# A nanobody against the carrier domain of Gibberella zeae nonribosomal peptide synthetase 2

Target carrier domain: EPVDEFESSLLVVVSRVMNFKVNKSTSLAAIGMDSLSAIKLASSLRNAGYSIDTTDLLTAKTVFDIIFAARRQI

Starting nanobody, numbered sequentially along the chain: QVQLQESGGGLVQAGGSLRLSCTTSGFTFRILAVSWFRQAPGEEREFVGAILRIANLTDYADSVKGRFTISRDNAKNTFYLQMNSLKTEDTAVYYCAAKMPGGDIFDIREGYDYWGQGTQVTVSS

Here is the predicted structure of the unmutated complex.
Amino acid sequence: EPVDEFESSLLVVVSRVMNFKVNKSTSLAAIGMDSLSAIKLASSLRNAGYSIDTTDLLTAKTVFDIIFAARRQI
Amino acid sequence: QVQLQESGGGLVQAGGSLRLSCTTSGFTFRILAVSWFRQAPGEEREFVGAILRIANLTDYADSVKGRFTISRDNAKNTFYLQMNSLKTEDTAVYYCAAKMPGGDIFDIREGYDYWGQGTQVTVSS
């Protein structure tokens, strides 16, 4: 059962931006991530308070990679 | 156990403003979102708006967009509802509620685990 507020909030933000309910194993390619959506998502995540840049999004393969990148900046 | 106490309700003239507060206590690190709901007599409880506790993401009902703003002060474990341009239709008991991580986290308008007792807001014409 997930009890991690940091991760749960990030999943909500990603799901809202991508209009798809995601979990950590969700493939970004499978939900249509491209260069434009990566820029938009990076901007939305930064506005939400996460430390993440567009390069992190462009190199990520799954939502777990996004979470990992966001925690690395702490 | 999360406990919630609303304050700031009262009587205000249409066009006026009012700020509600919701102070939380208990398991503070276990709150995903705090939301405001309202209920007028004889009506179902209605979603007003929500804010995530640690991410800066809000959601508002269409009927209050542009007039109401939710904010938080995590150092004080307090969430606020700033209500501007009030209308008589906003008259209701306003409740704050807390949603825990777990379950369906994606519908932040539903699945609230803990509720305050409510505070009355009355908007006169």
């Amino acid at each position: 059962e997930p009890v991690d507020e940091f991760e749960s909030s990030l999943l909500v933000v990603v799901s809202r931006v991508m209009n798809f309910k995601v979990n950590k194993s969700t493939s970004l390619a499978a939900i249509g991530m491209d260069s434009l959506s990566a820029i938009k998502l990076a901007s939305s995540l930064r506005n939400a308070g996460y430390s993440i840049d567009t390069t992190d999004l462009l190199t990520a393969k799954t939502v777990f990679d996004i979470i990992f990148a966001a925690r690395r900046q702490i | 156990q999360v406990q919630l106490q609303e304050s700031g309700g009262g009587l205000v003239q249409a066009g006026g403003s009012l700020r509600l507060s919701c102070t939380t206590s208990g398991f503070t690190f276990r709150i995903l979102a705090v939301s405001w709901f309202r209920q007028a007599p004889g009506e179902e409880r209605e979603f007003v708006g929500a804010i995530l506790r640690i991410a800066n993401l809000t959601d508002y009902a269409d009927s209050v967009k542009g007039r109401f703003t939710i904010s938080r002060d995590n150092a004080k474990n307090t969430f606020y509802l700033q209500m501007n341009s009030l209308k008589t239709e906003d008259t209701a008991v306003y409740y704050c509620a807390a949603k825990m991580p777990g379950g369906d986290i994606f519908d932040i308008r539903e699945g609230y685990d803990y509720w305050g007792q409510g505070t009355q807001v009355t908007v006169s014409s």

All structures and binding changes described here are computed predictions rather than measurements.

## CDR2 and the target helices

The first trial, Ala55Ile in the nanobody's CDR2, is a probable impairment of binding relative to the starting design, which serves as the baseline until a variant betters it. Ala55 rests against target Tyr50, whereas the isoleucine variant has no reliably modelled placement. A branched side chain may be too large here.

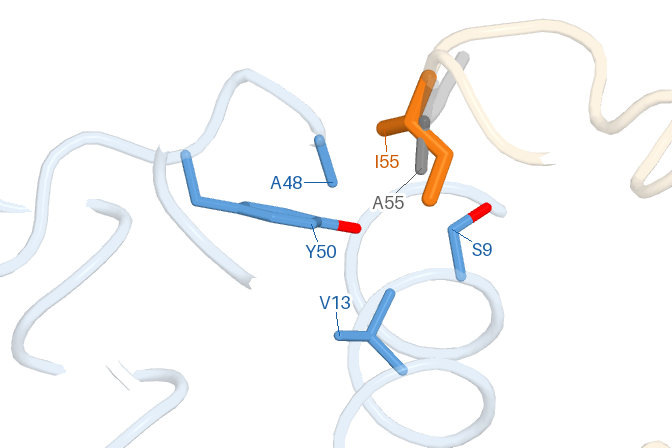
Ala55Ile, with the old side chain in gray, the new one in orange and target Ser9, Val13, Ala48 and Tyr50 in blue. Here and below, any dashes link polar atoms that lie close in one sampled model; some don't hold up in repeat predictions, and the text doesn't count them.

A variant combining Leu52Asp and Arg53Tyr is set against the baseline, and its predicted binding is far inferior. In the baseline, Leu52 lies against target Ser9 and Val12, and Arg53 forms a salt bridge with target Glu5. The variant yields no dependable structure. Putting a carboxylate beside valine and removing an ion pair could both be costly, but this trial cannot separate them.

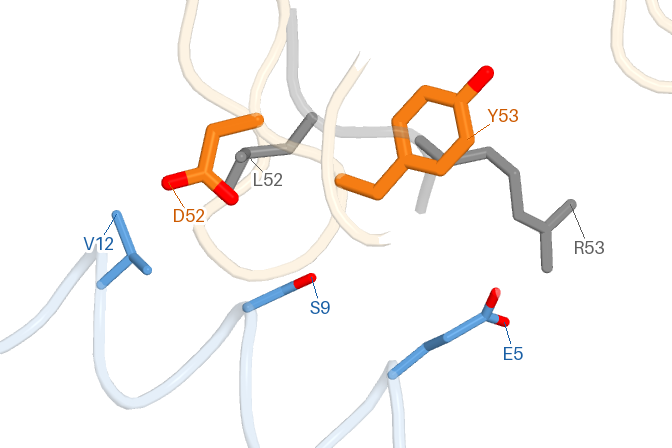
Leu52Asp and Arg53Tyr laid onto the baseline pose, with target Glu5, Ser9 and Val12.

## Around the target's amino terminus

Given Pro101Leu in CDR3, the model expects essentially unaltered binding. Proline touches target Val3 and Glu5. Leucine keeps only the Glu5 contact, and binder Ile54 loses touch with target Phe6. These differences appear to matter little, and the baseline keeps proline.

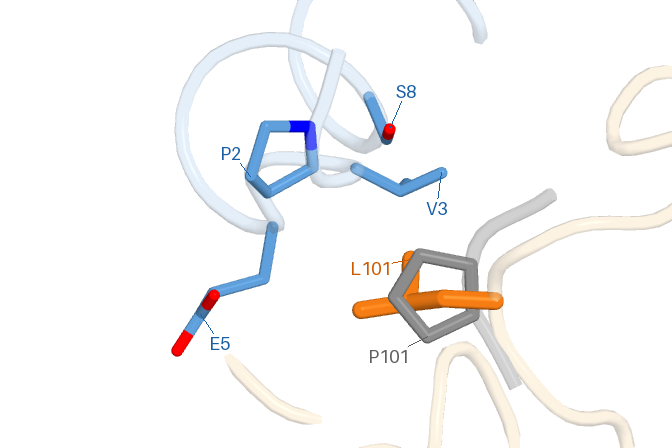
Pro101Leu beside target Pro2, Val3, Glu5 and Ser8.

Relative to the baseline, Ile31Lys in CDR1 is predicted to strongly disfavor complex formation. Ile31 only grazes target Glu5. Lysine could in principle pair with that carboxylate, yet the model cannot place the variant with confidence. So slight an original contact does not explain the loss.

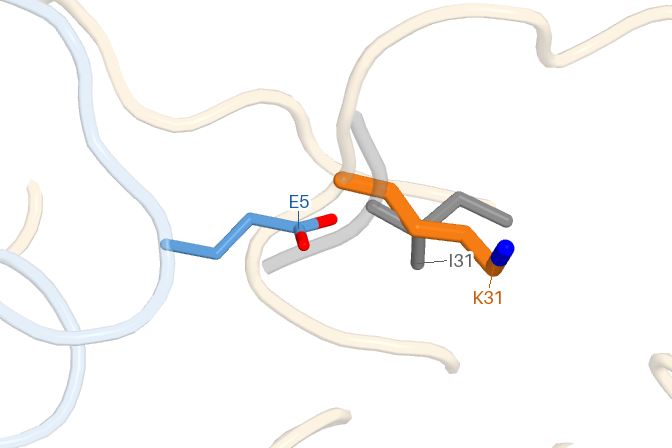
Ile31Lys beside target Glu5.

Ile31Arg seems to diminish predicted affinity sharply as well, again leaving the complex uncertain. Since both long, positive side chains fare badly, isoleucine may be supporting the shape of the nanobody's own loop. A nearby opposite charge does not guarantee a useful salt bridge.

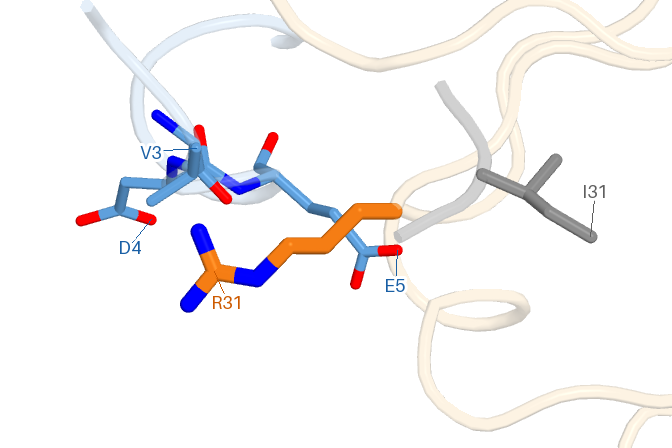
Ile31Arg laid onto the baseline pose, with target Val3, Asp4 and Glu5.

## The CDR2 tip and neighboring loops

Ile54Tyr is, by the model's estimate, a probable impairment. Ile54 in CDR2 sits against target Glu5 and Phe6, and no trustworthy arrangement emerges with tyrosine. Although aromatic rings often pair well, this site may lack room for a long, rigid side chain.

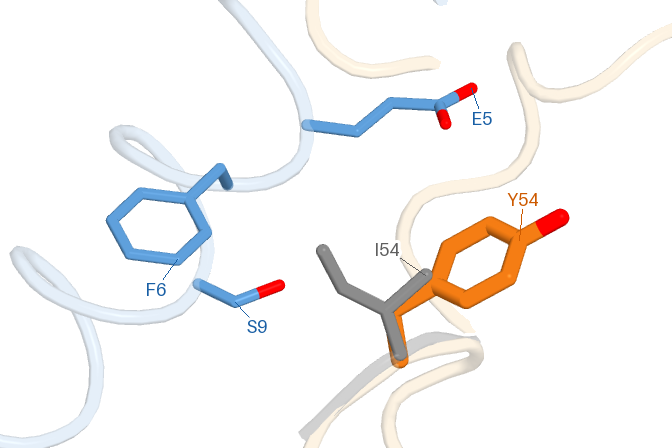
Ile54Tyr near target Glu5, Phe6 and Ser9.

Compared with the baseline, the Ala55Asn variant shows greatly inferior computed binding. Its position on the target is uncertain, so the fate of alanine's contact with target Tyr50 is unknown. Both nonpolar isoleucine and polar asparagine do worse than alanine, suggesting that size is limiting and that polarity adds a further cost.

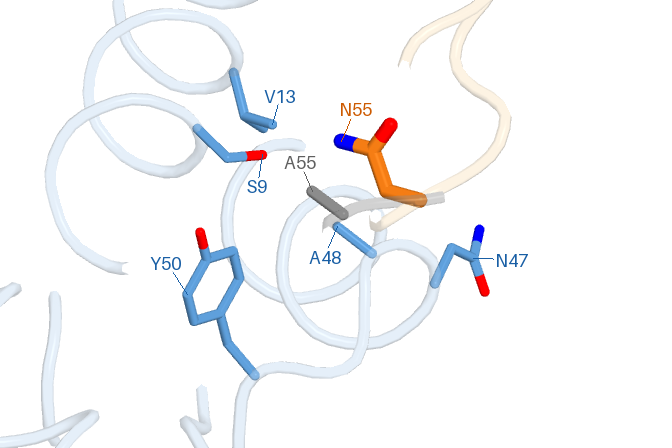
Ala55Asn with target Ser9, Val13, Asn47, Ala48 and Tyr50.

With Thr28Arg in CDR1, binding is expected to be about the same. Neither threonine nor arginine makes a lasting contact with the target, which probably explains why the added charge and length are tolerated. The replacement is not carried forward.

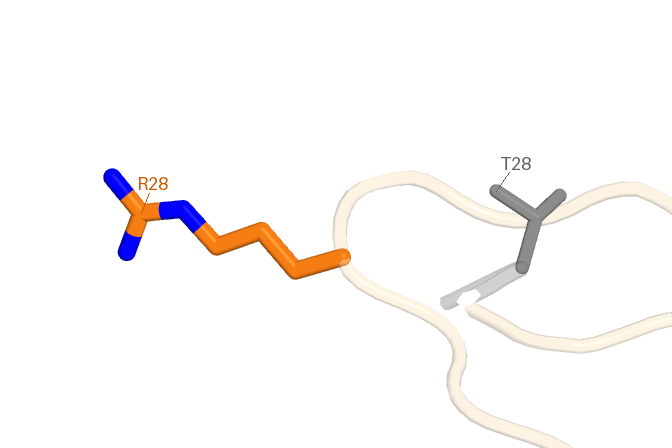
Thr28Arg with the old binder laid onto the new pose and no target residue near enough to draw.

In the model, Ile54Phe seems to disfavor complex formation. The baseline's isoleucine meets target Glu5 and Phe6, while the phenylalanine variant finds no convincing fit. Because phenylalanine lacks tyrosine's hydroxyl and still does worse than isoleucine, the ring itself is the likelier difficulty.

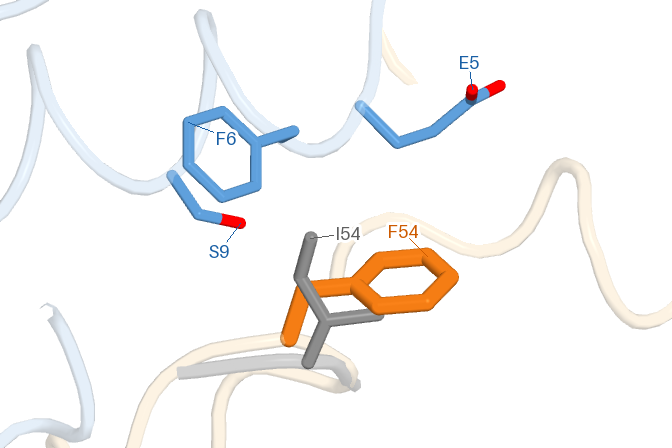
Ile54Phe near target Glu5, Phe6 and Ser9.

Pro101Trp appears to lower the computed affinity. Tryptophan retains proline's contacts with target Val3 and Glu5 and adds target Asp4, so lost contacts do not account for the result. As leucine is tolerated here, the cost may come from the indole's bulk or from shielding acidic groups from water.

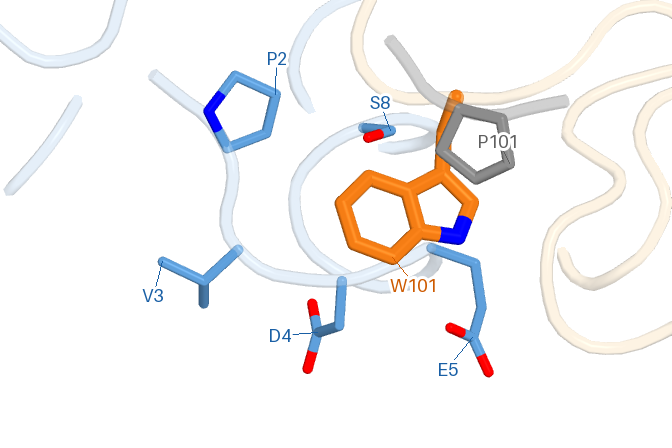
Pro101Trp beside target Pro2, Val3, Asp4, Glu5 and Ser8.

## Target Arg16 and Lys21

Asp59Tyr in CDR2 is a probable impairment, and the predicted loss is large. Asp59 forms a salt bridge with Arg16 on a target helix, and the variant has no well-defined binding mode. Tyrosine removes the complementary charge and adds bulk, either of which could unsettle this region.

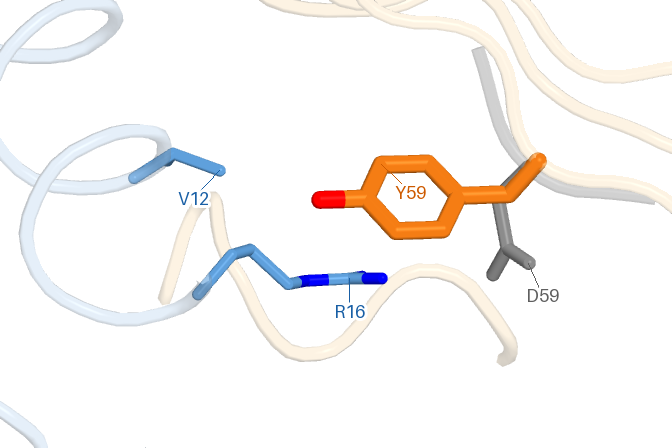
Asp59Tyr laid onto the baseline pose, with target Val12 and Arg16.

When the Asp104Asn variant is set against the baseline, their predicted binding is practically indistinguishable. Asp104 in CDR3 forms a salt bridge with Lys21 in a target loop, while asparagine holds no persistent contact. Ion pairs exposed to water often contribute little, and this may be one of them. Aspartate stays in the baseline.

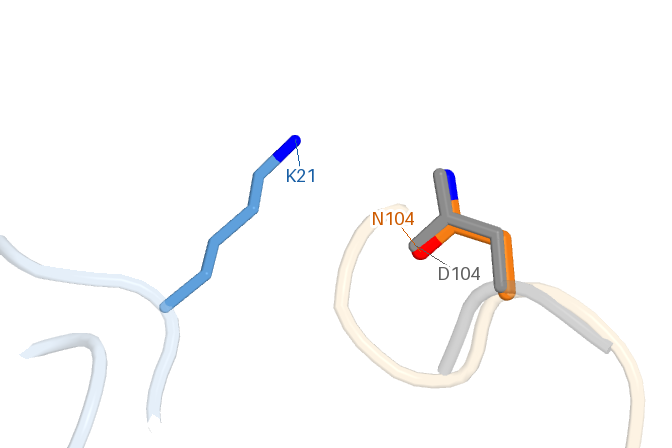
Asp104Asn beside target Lys21.

## The helical face around target Val12

Given Phe106Tyr in CDR3, the model expects improved binding. Phenylalanine lies across target Leu11, Val12, Ser15 and Lys21. Tyrosine keeps these contacts except Val12 and gains a hydrogen bond to the backbone of target Val22. Loops often leave backbone groups available, so the hydroxyl plausibly finds a partner while the ring stays on the helix. This variant becomes the baseline.

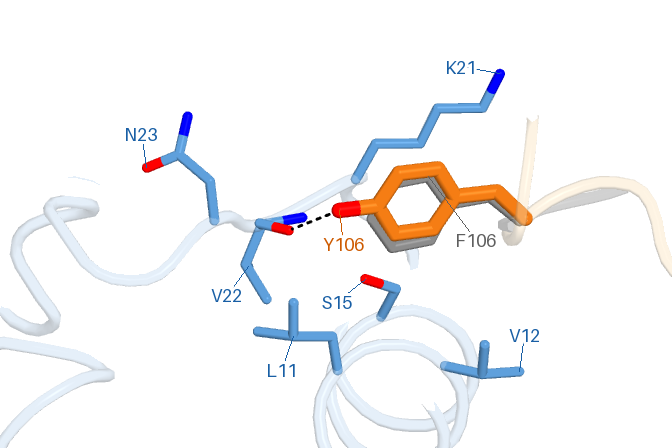
Phe106Tyr with target Leu11, Val12, Ser15, Lys21, Val22 and Asn23.

Relative to this new baseline, Tyr106Arg is predicted to disfavor complex formation heavily. Tyrosine contacts target Leu11, Ser15, Lys21 and the Val22 backbone, but the arginine variant cannot be reliably positioned. The site probably prefers an aromatic ring, and target Lys21 may repel a positive charge.

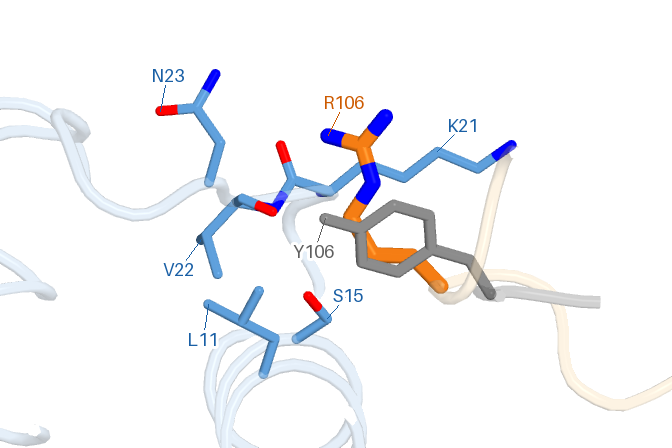
Tyr106Arg with target Leu11, Ser15, Lys21, Val22 and Asn23.

Ile108Tyr in CDR3 seems to diminish modelled affinity greatly. In the current baseline, Ile108 only brushes target Val12 and Arg16. The new tyrosine settles against Val12, as does binder Tyr106, while binder Ala55 reaches target Ala48 and the backbone of binder Thr58 hydrogen-bonds to target Arg16. These gains leave the loss unexplained, although accommodating the ring may introduce strain.

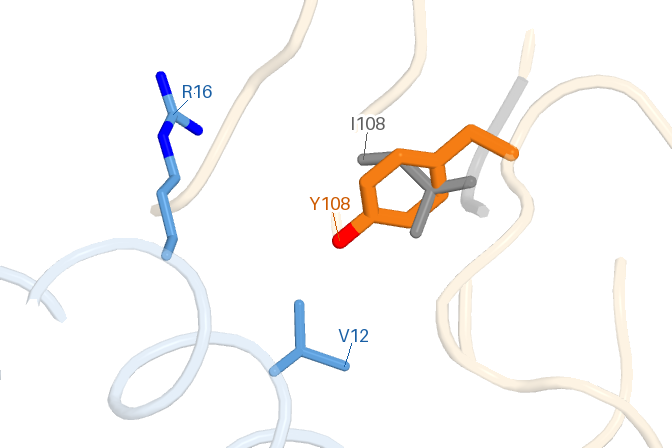
Ile108Tyr beside target Val12 and Arg16.

Leu52Ala is computed to be a probable, severe impairment. Leucine covers target Ser9 and Val12, and shortening it leaves no credible model of the complex. This replacement comes alone and adds no charge, so it suggests that leucine's nonpolar bulk is itself important.

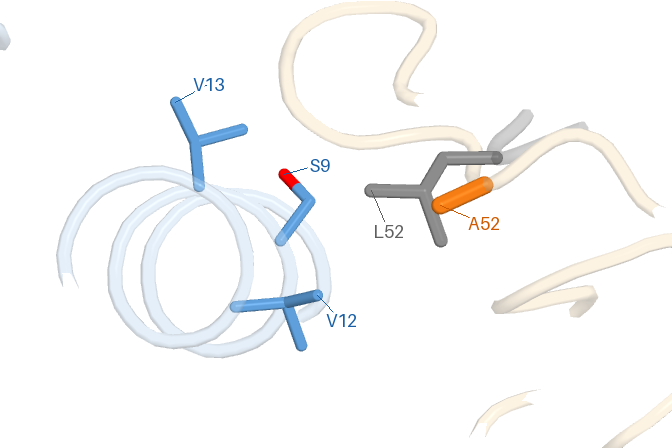
Leu52Ala laid onto the baseline pose, with target Ser9, Val12 and Val13.

## Along the helix from target Glu5 to Arg16

A variant carrying Leu57Phe in CDR2 and Pro101Gln in CDR3 is set against the baseline, and its predicted binding is far superior. Phenylalanine lies on target Val13 and Arg16 just as leucine does, and glutamine preserves proline's contact with target Glu5.

The nanobody shifts, however. Its Arg53 takes over a salt bridge to target Glu5 that its Arg30 holds in the baseline. Binder Ala55 moves from target Tyr50 to Ala48, binder Asn56 gains a hydrogen bond to the backbone of target Asn47, and binder Ile105 leaves target Ser8. An aromatic face can suit both valine and arginine, and removing proline can free a backbone, but neither replacement is tested alone. Both enter the baseline.

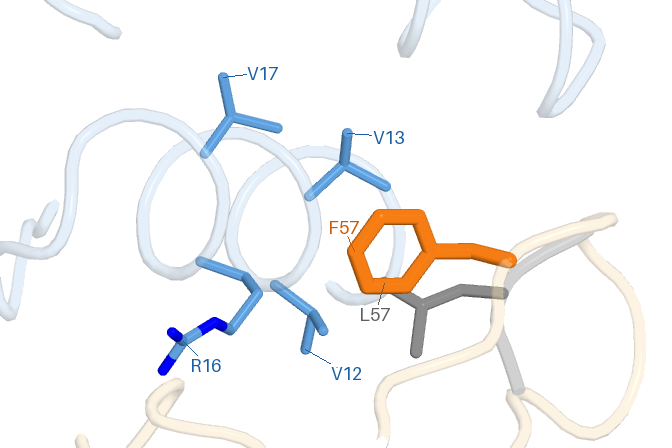
Leu57Phe with target Val12, Val13, Arg16 and Val17.

With Gln101Leu, the model expects improved binding, and the variant becomes the baseline. Both side chains rest against target Glu5, so the contacts offer no clear reason. Leucine may cover the glutamate's methylene groups without the cost of drawing an amide out of water. It only matches proline in the earlier trial, but both the residue it replaces and the surrounding design differ here.

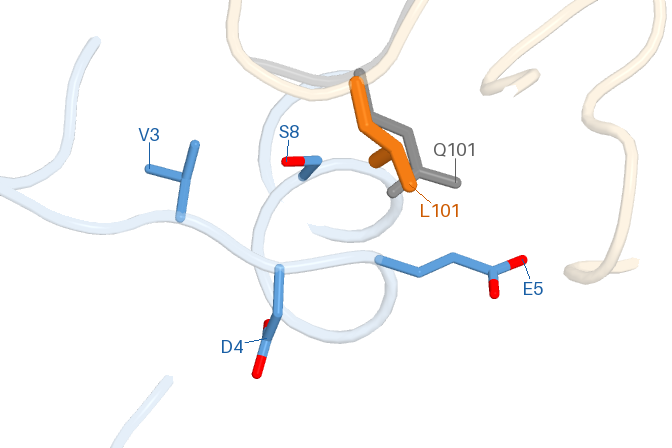
Gln101Leu beside target Val3, Asp4, Glu5 and Ser8.

## The interface as a whole

The best design of the series carries Leu57Phe, Pro101Leu and Phe106Tyr relative to the start. Its complex is confidently modelled, and its predicted binding is far better than that of the starting nanobody.

Final nanobody: QVQLQESGGGLVQAGGSLRLSCTTSGFTFRILAVSWFRQAPGEEREFVGAILRIANFTDYADSVKGRFTISRDNAKNTFYLQMNSLKTEDTAVYYCAAKMLGGDIYDIREGYDYWGQGTQVTVSS

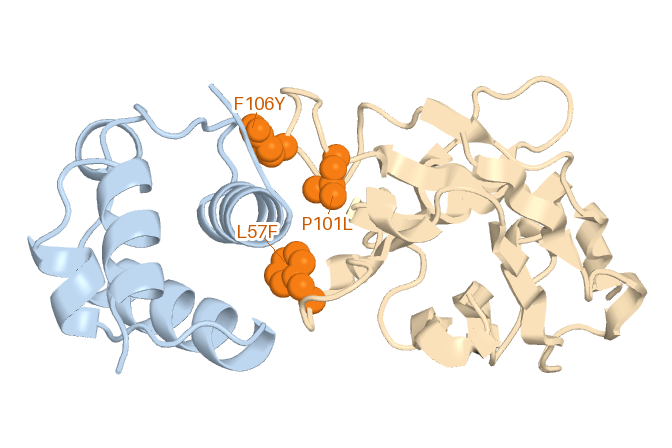
The final complex, with the target in pale blue, the binder in pale orange and side chains that differ from the start as orange spheres.

The predictions favor a binder that covers the target's helical face with nonpolar side chains of suitable size. Binder Leu32 lies on target Ser8 and Ser9, Leu52 on target Ser9 and Val12, and Phe57 on target Val13 and Arg16. Medium aliphatic residues suit binder positions 54 and 101, against target Glu5, and position 108, against target Val12. Tyrosine is the preferred residue of those tried at binder position 106, although in the final complex it rests on target Ser8, Leu11 and Val12 without the Val22 hydrogen bond.

Polar partners surround this patch in the favored design. Binder Arg53, Asp59 and Glu110 pair with target Glu5, Arg16 and Lys21 respectively, and binder Asn56 hydrogen-bonds to the target backbone at Asn47 and Ala48. Of these, only Asp59 is tested alone, and the predictions favor keeping it. Binder positions 28 and 104 tolerate the replacements tried.

On the binder, the predictions argue against enlarging Ala55, shortening Leu52, placing positive charge at 31 or 106, and introducing aromatic rings at 54, 59, 101 or 108, even where a ring adds contacts.